Biochemist: The target is a DUF4115 domain-containing protein from an Anaerolineae bacterium.

Target sequence: MTDSWLDDLEQLRRADEIKRAKSTPATNTSASKAHEEATEALKQSQAHNLLRQVRKVLLHNNGTIDIFEESDKYDRVISLIWQGPISNARRPDPRDPADFNYIMIGAKGKQLYVNNRPLRQISPEALKAALLKAAQKPLVQKRS

Starting minibinder: SELEAIENLLEILRYKMRRRGLAREFARFRYRVKRAYERMSDGSPEARREAEAVFAEFFSLLRAYALAPSDDQ

Here is the predicted structure of the unmutated complex.
């Protein structure tokens, strides 16, 4: 024998959650579709794999890759961030004064952006060209 | 642009701080960074020094949170 009135209360809360989810299916469906389109565009361009290759070859596997499930500007983001110049990129160190560098691949619907510049074609070849260009532009700091 | 780069680094930091439960702290800090960038361009020497302190904190947070290894699942 179980339960208790606590189980009844939880069942009531779960039923309410289901009812509310059904009340707004279009909004949830639209957001989920945009996220799925962004994920597919990133897959078609091989974005994650190409960023891993950039980190491996250019940075000697230093630097951090993250996949964002949400962003203010994009439906999906994959970023690579590292500290220091390309030939001496370093693993995270809280005391290191070296400048920060990044490459950010954003997807808004089916459209891809590299460092906020639109990619003309959703393909690995177009992304490779954009990544090479992006790797040459480190963060500019104001230093006097 | 330099502001565009700062905004992109802030977005990376936002994601990493948010995963640590620090979303409100980030939101307040983002405002300070943008304001510090403006003051470094047009401010007095004192305003620039204060802004440089904000940027030092920004880079400290980037080292602590944005460069940290991914929380792979």
């Amino acid at each position: 024998m179980t339960d208790s009135w606590l189980d009844d209360l939880e069942q009531l809360r779960r039923a309410d959650e289901i009812k509310r989810a059904k009340s707004t299916p279009a909004t949830n469906t639209s957001a989920s579709k945009a996220h799925e389109e962004a994920t597919e565009a990133l897959k078609q361009s091989q974005a994650h794999n190409l960023l891993r290759q950039v980190r491996k070859v250019l940075l000697h596997n230093n630097g951090t890759i993250d996949i964002f499930e949400e962003s203010d500007k994009y439906d999906r983001v994959i970023s690579l961030i590292w500290q220091g110049p390309i030939s001496n990129a370093r693993r995270p160190d809280p005391r290191d004064p070296a400048d920060f560098n990044y490459i950010m691949i954003g997807a808004k619907g089916k459209q891809l952006y590299v460092n906020n510049r639109p990619l003309r074609q959703i393909s690995p070849e177009a992304l490779k060209a954009a990544l090479l260009k992006a790797a040459q532009k480190p963060l500019v700091q104001k230093r006097s | 642009s330099e502001l565009e780069a700062i905004e992109n680094l802030l977005e990376i930091l936002r994601y990493k701080m948010r995963r640590r439960g620090l979303a409100r702290e980030f939101a307040r800090f983002r405002y300070r960074v943008k304001r510090a960038y403006e003051r470094m361009s047009d401010g007095s020497p004192e305003a620039r020094r204060e802004a440089e302190a904000v940027f030092a904190e920004f880079f400290s947070l980037l080292r602590a949170y944005a460069l940290a290894p991914s929380d792979d699942q």

Structural biologist: All structures and binding outcomes here are computed predictions, not experimental measurements.

Biochemist: What does N8D do in the binder's first helix?

Structural biologist: It ranks far worse than the starting design. Binder Asn8 hydrogen-bonds to target Tyr102 and Asn116 and lies against Tyr102 and Met104; with aspartate, no reliable binding arrangement emerges. Aspartate is similar in shape but charged, and it lacks the amide's hydrogen-bond donor, which this site probably needs.

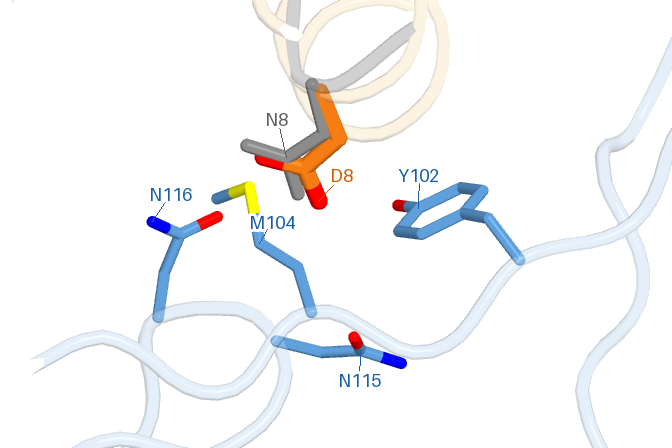
N8D overlaid on the earlier pose near target Tyr102, Met104 and Asn116, with the old side chain gray, the new one orange and target residues blue. Dashes in these pictures mark polar contacts in a single prediction; the text counts only contacts that most of the models share.

Biochemist: And Y15H, further along that helix?

Structural biologist: This variant ranks better and becomes the running best. Binder Tyr15 rests on target Phe68 and hydrogen-bonds to the backbone of Ile67. Histidine gives up that bond but keeps Phe68 and adds contact with Asp66, while binder Arg14 loses its bond to the target's Glu70 backbone. The smaller polar ring may fit more comfortably between an aromatic neighbor and an acidic one.

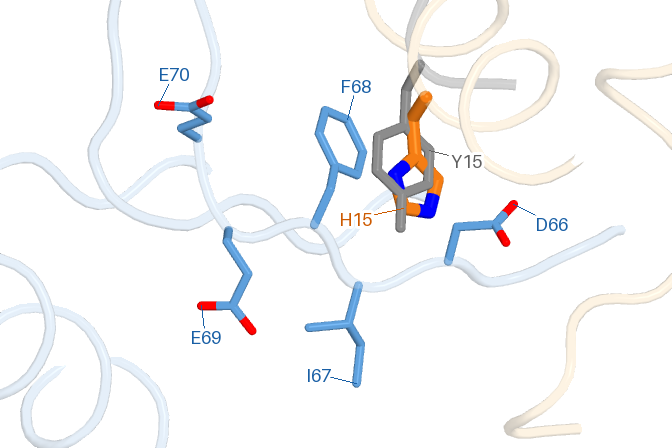
Y15H beside target Asp66, Ile67 and Phe68.

Biochemist: How about A5P+D72Y+Q73D, in helix 1 and the binder's tail?

Structural biologist: Together they rank worse. Binder Ala5 sits against target Tyr102, which proline only grazes. In the tail, Tyr72 replaces an aspartate close to the like-charged target Asp66 and contacts Ile67, while Asp73 gains a salt bridge to target Arg55. Those contacts look favorable, so I suspect the proline, which can distort a helix, but it isn't isolated here.

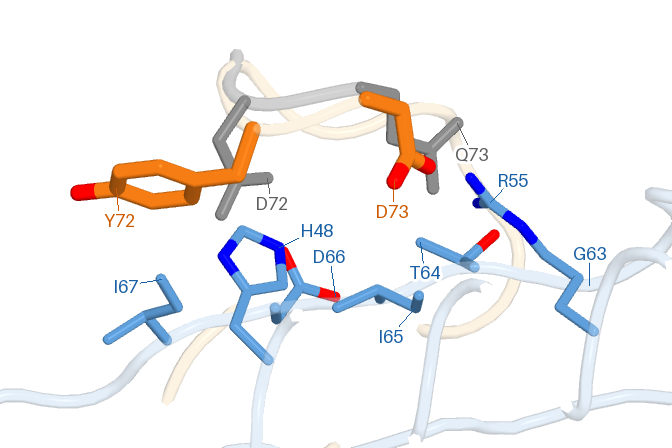
D72Y+Q73D with target Arg55, Asp66 and Ile67.

Biochemist: What comes of H15F+V54T+P69S?

Structural biologist: A far worse ranking, with no dependable placement on the target. Binder His15 contacts target Asp66 and Phe68, and phenylalanine offers no polar group to that acid. However, Val54 in helix 3, which has no steady target contact, and tail residue Pro69, which brushes target Thr64, might help maintain the binder's shape. Any of the three could be responsible.

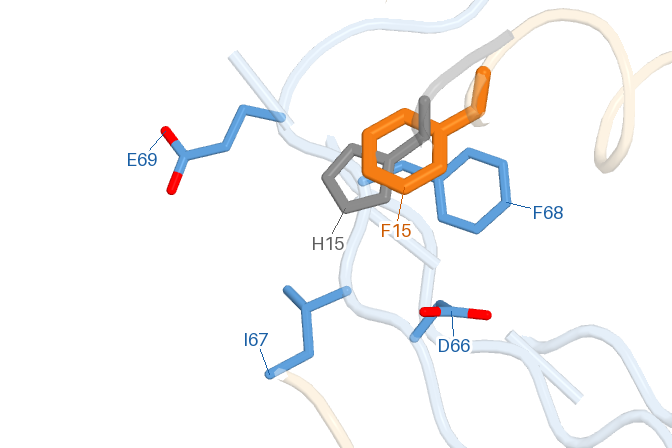
H15F near target Asp66 and Phe68.

Biochemist: What about I6L on its own?

Structural biologist: It ranks far worse, and the predicted complex becomes uncertain. Binder Ile6, in helix 1, has no steady contact with the target, so the interface contacts don't explain this. Moving the side chain's branch point might disturb the binder's internal packing.

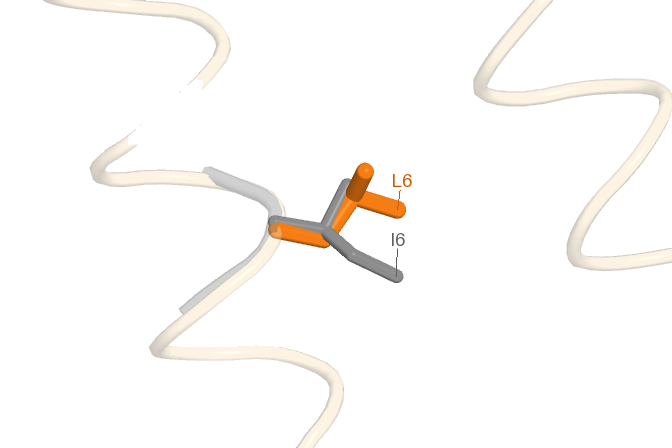
I6L overlaid on the earlier pose, with no target residue close enough to draw.

Biochemist: Where does N8D+Y31E+D72F land?

Structural biologist: It ranks far worse, and the binder docks differently. Its Asp8 leaves the target's Tyr102 and Asn116 and merely skims Arg143 and Ser144. Binder Phe72 lies on target Tyr102 and Gln141, away from the old site by Asp66. Position 31, in helix 2, has no steady target contact either way. N8D is damaging alone and could suffice here.

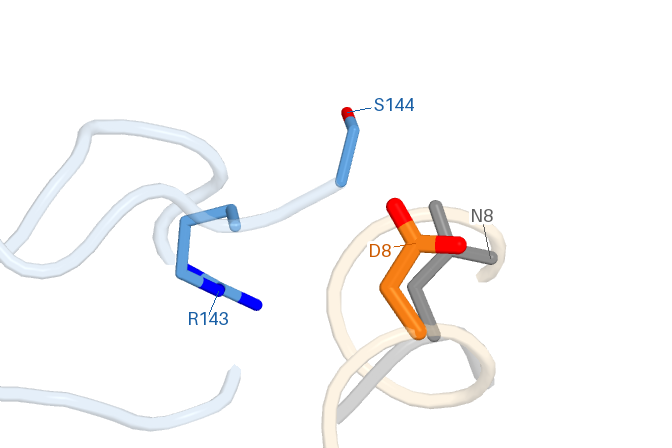
N8D near target Arg143 and Ser144, with the old binder overlaid on the new pose.

Biochemist: How does L9V+R14L+Q73A fare?

Structural biologist: This combination ranks far worse, without a trustworthy pose. Binder Leu9 lies against target Phe100 and Tyr102, whereas Arg14 only brushes Glu70 and Ser71, and Gln73 has no steady partner. Shortening the leucine is a plausible cause, though the substitutions can't be separated in this variant.

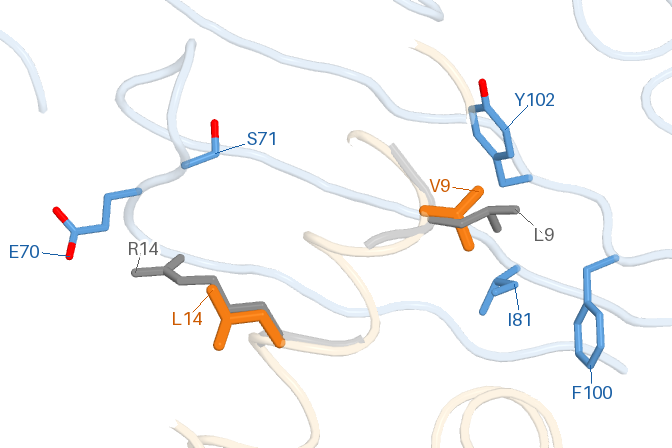
L9V+R14L overlaid on the earlier pose, near target Glu70, Ser71, Phe100 and Tyr102.

Biochemist: And L9V alone?

Structural biologist: That also ranks far worse and yields no convincing complex, so it could account for the previous result. Valine is shorter than leucine and less suited to a helix. It probably cannot fill the space against the target's Phe100 and Tyr102 rings.

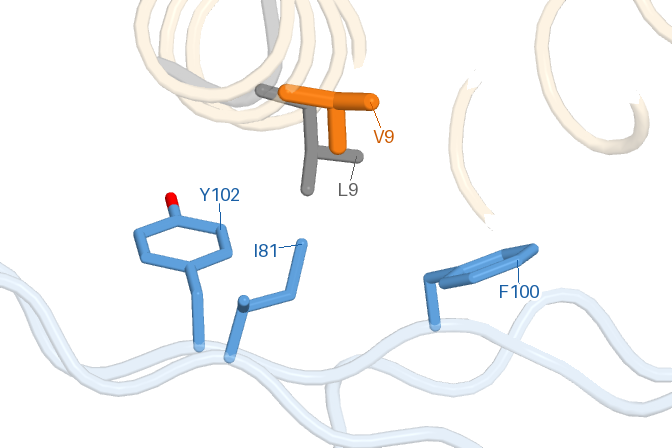
L9V overlaid on the earlier pose, beside target Ile81, Phe100 and Tyr102.

Biochemist: What happens with E4A+L67Y+Q73V?

Structural biologist: The variant ranks far worse and shifts on the target. At binder position 4, alanine loses glutamate's salt bridge to target Arg117. Binder Leu67, in helix 3, nestles against target Ile81, Trp82, Gln83 and Phe100, with a backbone hydrogen bond to Thr64; tyrosine rests on Pro94 instead, perhaps too bulky for the original site. Binder Val73 reaches target His48, and other contacts form, but binder Lys16 and Phe59 lose their packing on target Asp66 and Phe100, respectively. No single substitution can be blamed.

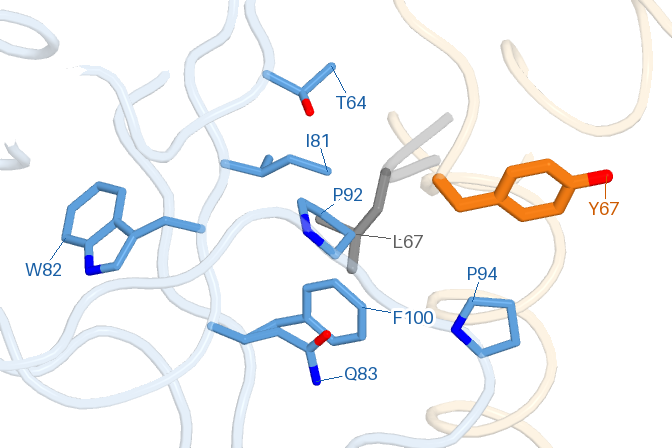
L67Y with target Thr64, Ile81, Trp82, Pro94 and Phe100.

Biochemist: What is the outcome of E4Y+I12G+R30H?

Structural biologist: It ranks far worse, with no well-defined docking. The substitutions remove the charges that pair binder Glu4 with target Arg117 and binder Arg30, in helix 2, with target Asp72. Glycine also strips away the Ile12 side chain, which covers target Phe68, Ser79, Ile81 and Tyr102. A cavity and a looser helix seem likely, but their share of the loss is unknown.

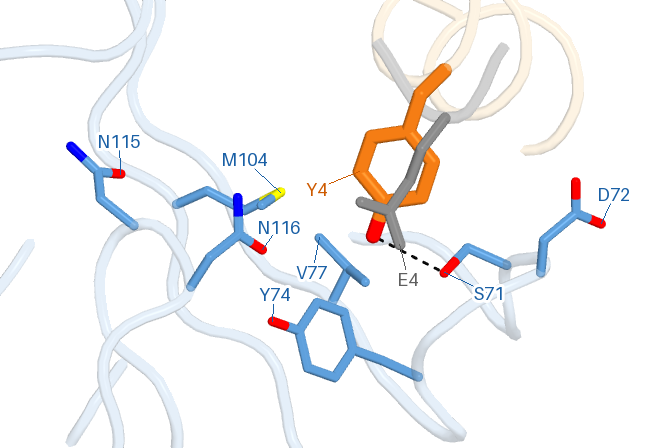
E4Y near target Met104, Asn115 and Asn116.

Biochemist: How does K16R in helix 1 compare?

Structural biologist: It ranks worse than the running best. Arginine keeps lysine's packing and salt bridge with target Asp66. Binder Arg19 now pairs with Asp66 too, and binder Leu9 gains contact with target Ile81. These contacts don't account for the decline, and they show that gaining interactions need not improve a design.

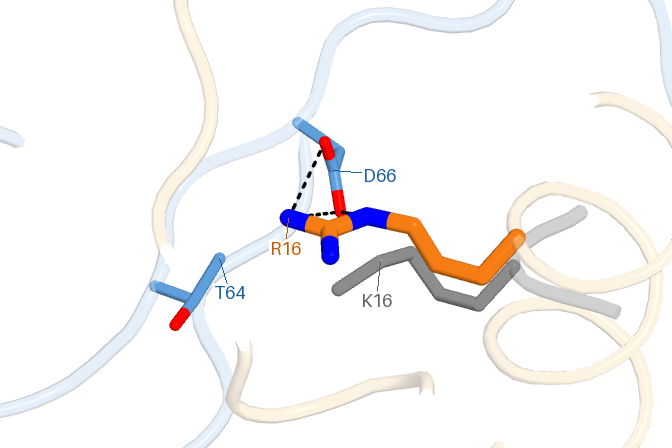
K16R beside target Thr64 and Asp66.

Biochemist: What about R63I+D72Y+Q73D?

Structural biologist: This one ranks better and is carried forward as the running best. In helix 3, binder Arg63 contacts target Gln83, Pro94 and Phe100. Isoleucine leaves Gln83 and lies against Pro92, Asp93, Pro94, Pro97 and Phe100, a largely nonpolar surface that should suit it. Binder Tyr72 removes the like-charge pairing with target Asp66, rests on Asp66 and Ile67, and hydrogen-bonds through its backbone to His48. Binder Asp73 forms a salt bridge with target Arg55.

Elsewhere, target Ile81 exchanges binder Ile12 for Leu9, and binder Met40 and Phe59 gain contacts with target Arg143 and Val140, respectively. The same tail ranks worse alongside A5P, so proline may hurt there, isoleucine may help here, or both.

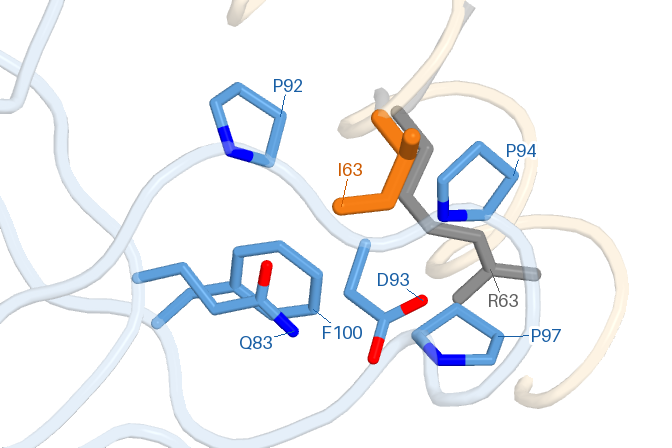
R63I with target Pro92, Asp93, Pro94, Pro97 and Phe100.

Biochemist: What does F59D do in helix 3?

Structural biologist: It ranks far worse, leaving the binder without a reliable position. Binder Phe59 spreads across target Pro97, Phe100, Val140, Gln141 and Lys142. A small, charged aspartate cannot replace that broad nonpolar contact and would probably be costly to bury.

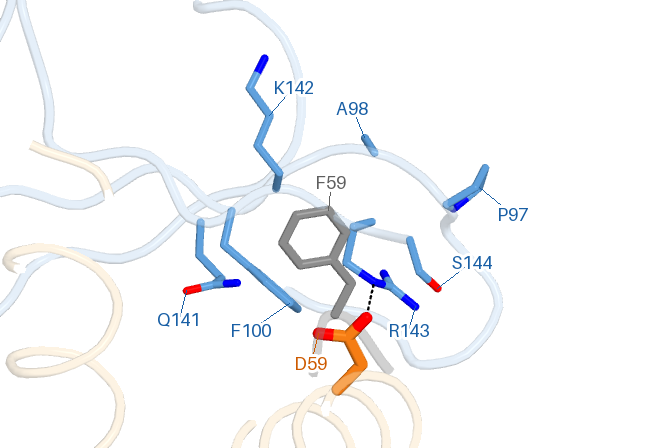
F59D near target Pro97, Phe100, Gln141 and Lys142.

Biochemist: And N8D+F59D+L62M?

Structural biologist: Again the ranking is far worse, and no credible pose appears. Binder Asn8's hydrogen bonding and Phe59's packing are both disrupted, by substitutions that are each damaging alone. That hides whether methionine could replace binder Leu62 against target Phe100.

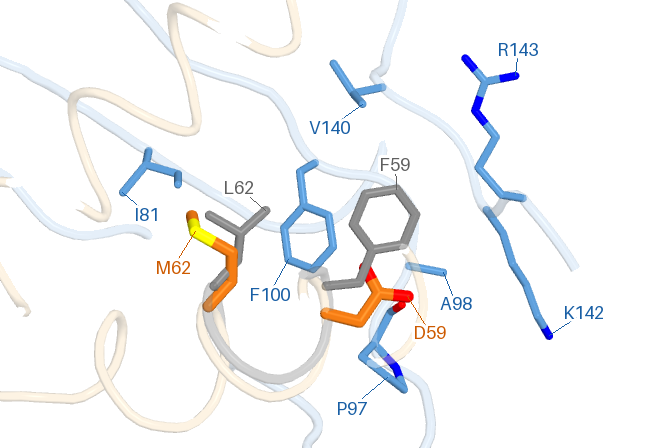
F59D+L62M overlaid on the earlier pose, near target Pro97, Phe100 and Val140.

Biochemist: What follows from D73A at the binder's tip?

Structural biologist: The design ranks worse. Alanine loses the salt bridge to target Arg55 and finds no steady partner, which suggests the aspartate contributes to predicted binding. Other contacts rearrange too: binder Ile12 and Arg14 gain target Phe68 and Asp72, respectively, while binder Glu4 and Phe59 lose target Arg117 and Lys142.

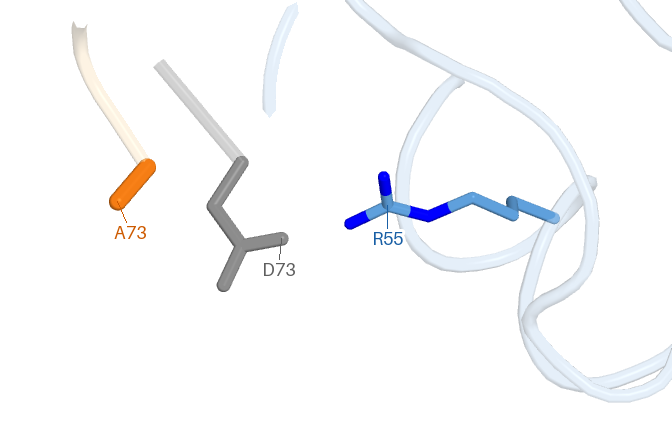
D73A beside target Arg55.

Biochemist: How does Y37F+F59D+I63R do?

Structural biologist: It ranks far worse and adopts another pose. Binder Asp59 pairs with target Arg91, and binder Arg63 contacts target Thr64 and pairs with Asp66, though it also approaches the like-charged Arg91. Both abandon the patch around Phe100, and the new salt bridges apparently don't compensate. In helix 2, binder position 37 loses its faint contact with target Arg143. F59D alone could explain the drop.

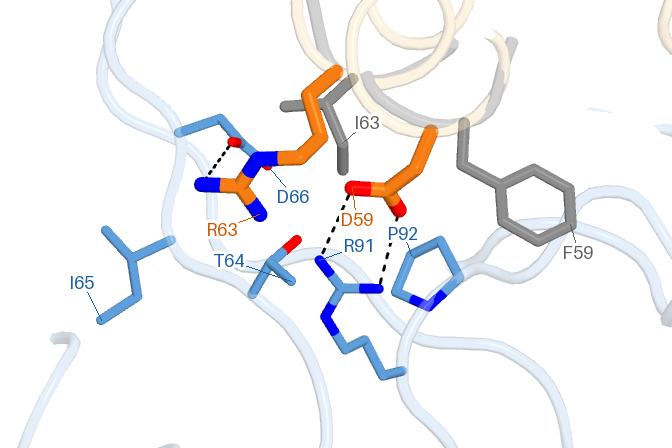
I63R+F59D near target Thr64, Asp66 and Arg91, with the old binder overlaid on the new pose.

Biochemist: What about E11F in helix 1?

Structural biologist: That ranks far worse, with the docking unresolved. Binder Glu11 lies against target Phe68 and near target Asp72, so removing a like charge might seem helpful. The contacts give no clear explanation, although a rigid ring may crowd a spot that accommodates a flexible, polar side chain.

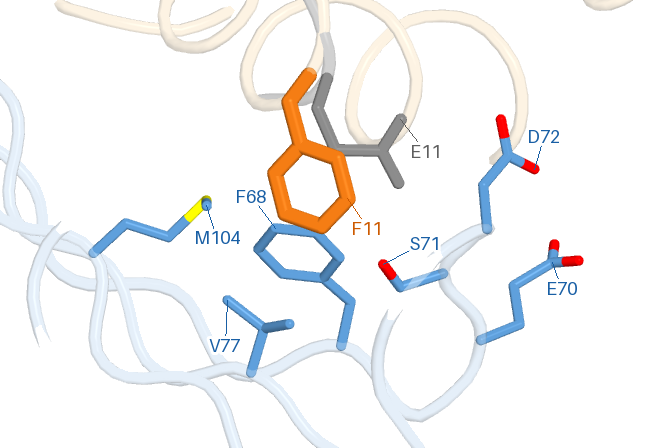
E11F overlaid on the earlier pose, near target Phe68, Ser71 and Asp72.

Biochemist: What is the result of E4T+L9I+E11M?

Structural biologist: They rank far worse together and give no dependable complex. Threonine lacks binder Glu4's charge for target Arg117, and methionine removes Glu11's polar end near target Phe68. Isoleucine reshapes binder position 9 against target Ile81, Tyr102 and Val140. Like valine, it branches close to the backbone, which may suit this site poorly, but that remains unproven.

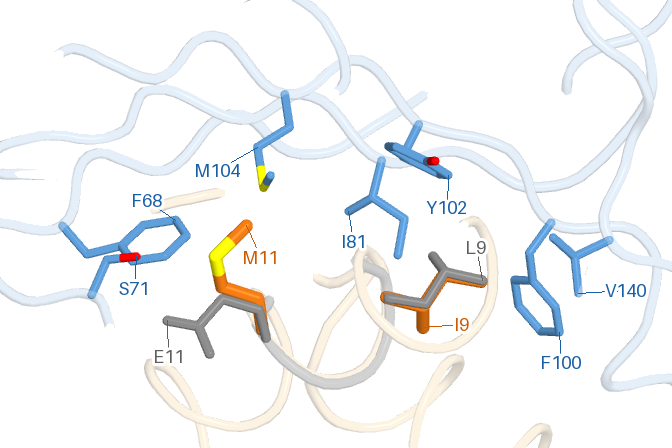
E11M+L9I overlaid on the earlier pose, near target Phe68, Ile81, Tyr102 and Val140.

Biochemist: And N8D+F59D+D73Q?

Structural biologist: The variant ranks far worse, with no secure placement. It alters the binder's hydrogen-bonding contact with target Tyr102 and Asn116, removes its ring from Phe100 and neutralizes its side chain facing Arg55. Either aspartate substitution could suffice, so glutamine's effect can't be judged.

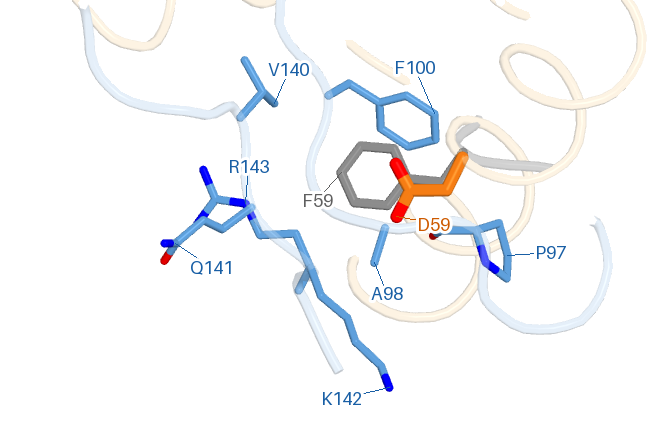
F59D overlaid on the earlier pose, near target Pro97, Phe100 and Val140.

Biochemist: Which design is best overall?

Structural biologist: The one carrying Y15H+R63I+D72Y+Q73D. It ranks far better than the start, and its interface is predicted with confidence.

Final sequence: SELEAIENLLEILRHKMRRRGLAREFARFRYRVKRAYERMSDGSPEARREAEAVFAEFFSLLIAYALAPSDYD

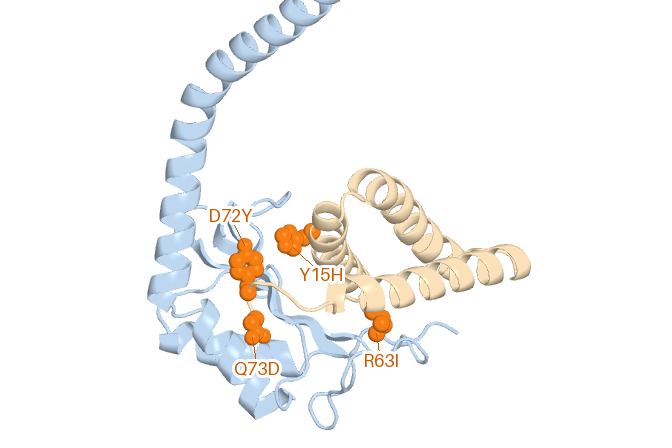
The final complex, with the target pale blue, the binder pale orange and the side chains that differ from the start as orange spheres.

Biochemist: So what does this target want from a binder?

Structural biologist: The predictions favor two helices and a tail sharing the interface. In helix 1, they favor an amide at binder Asn8 for target Tyr102 and Asn116, Leu9 against target Ile81 and Tyr102, and the small polar ring of His15 on target Phe68. Lysine is preferred to arginine at position 16, facing target Asp66.

In helix 3, they favor a large nonpolar side chain at binder Phe59, on target Pro97, Phe100 and Val140. Binder Leu62, Ile63 and Leu67 extend the cover around Phe100, though none is tested alone. In the tail, an acid at binder position 73 suits target Arg55, and Tyr72 on target Ile67 is supported only in combination.

They disfavor aspartate at binder positions 8 and 59, valine at 9, phenylalanine at 11 and leucine at 6. Even a conservative substitution away from the target can undo predicted binding, and new salt bridges are no assurance against the loss of nonpolar packing.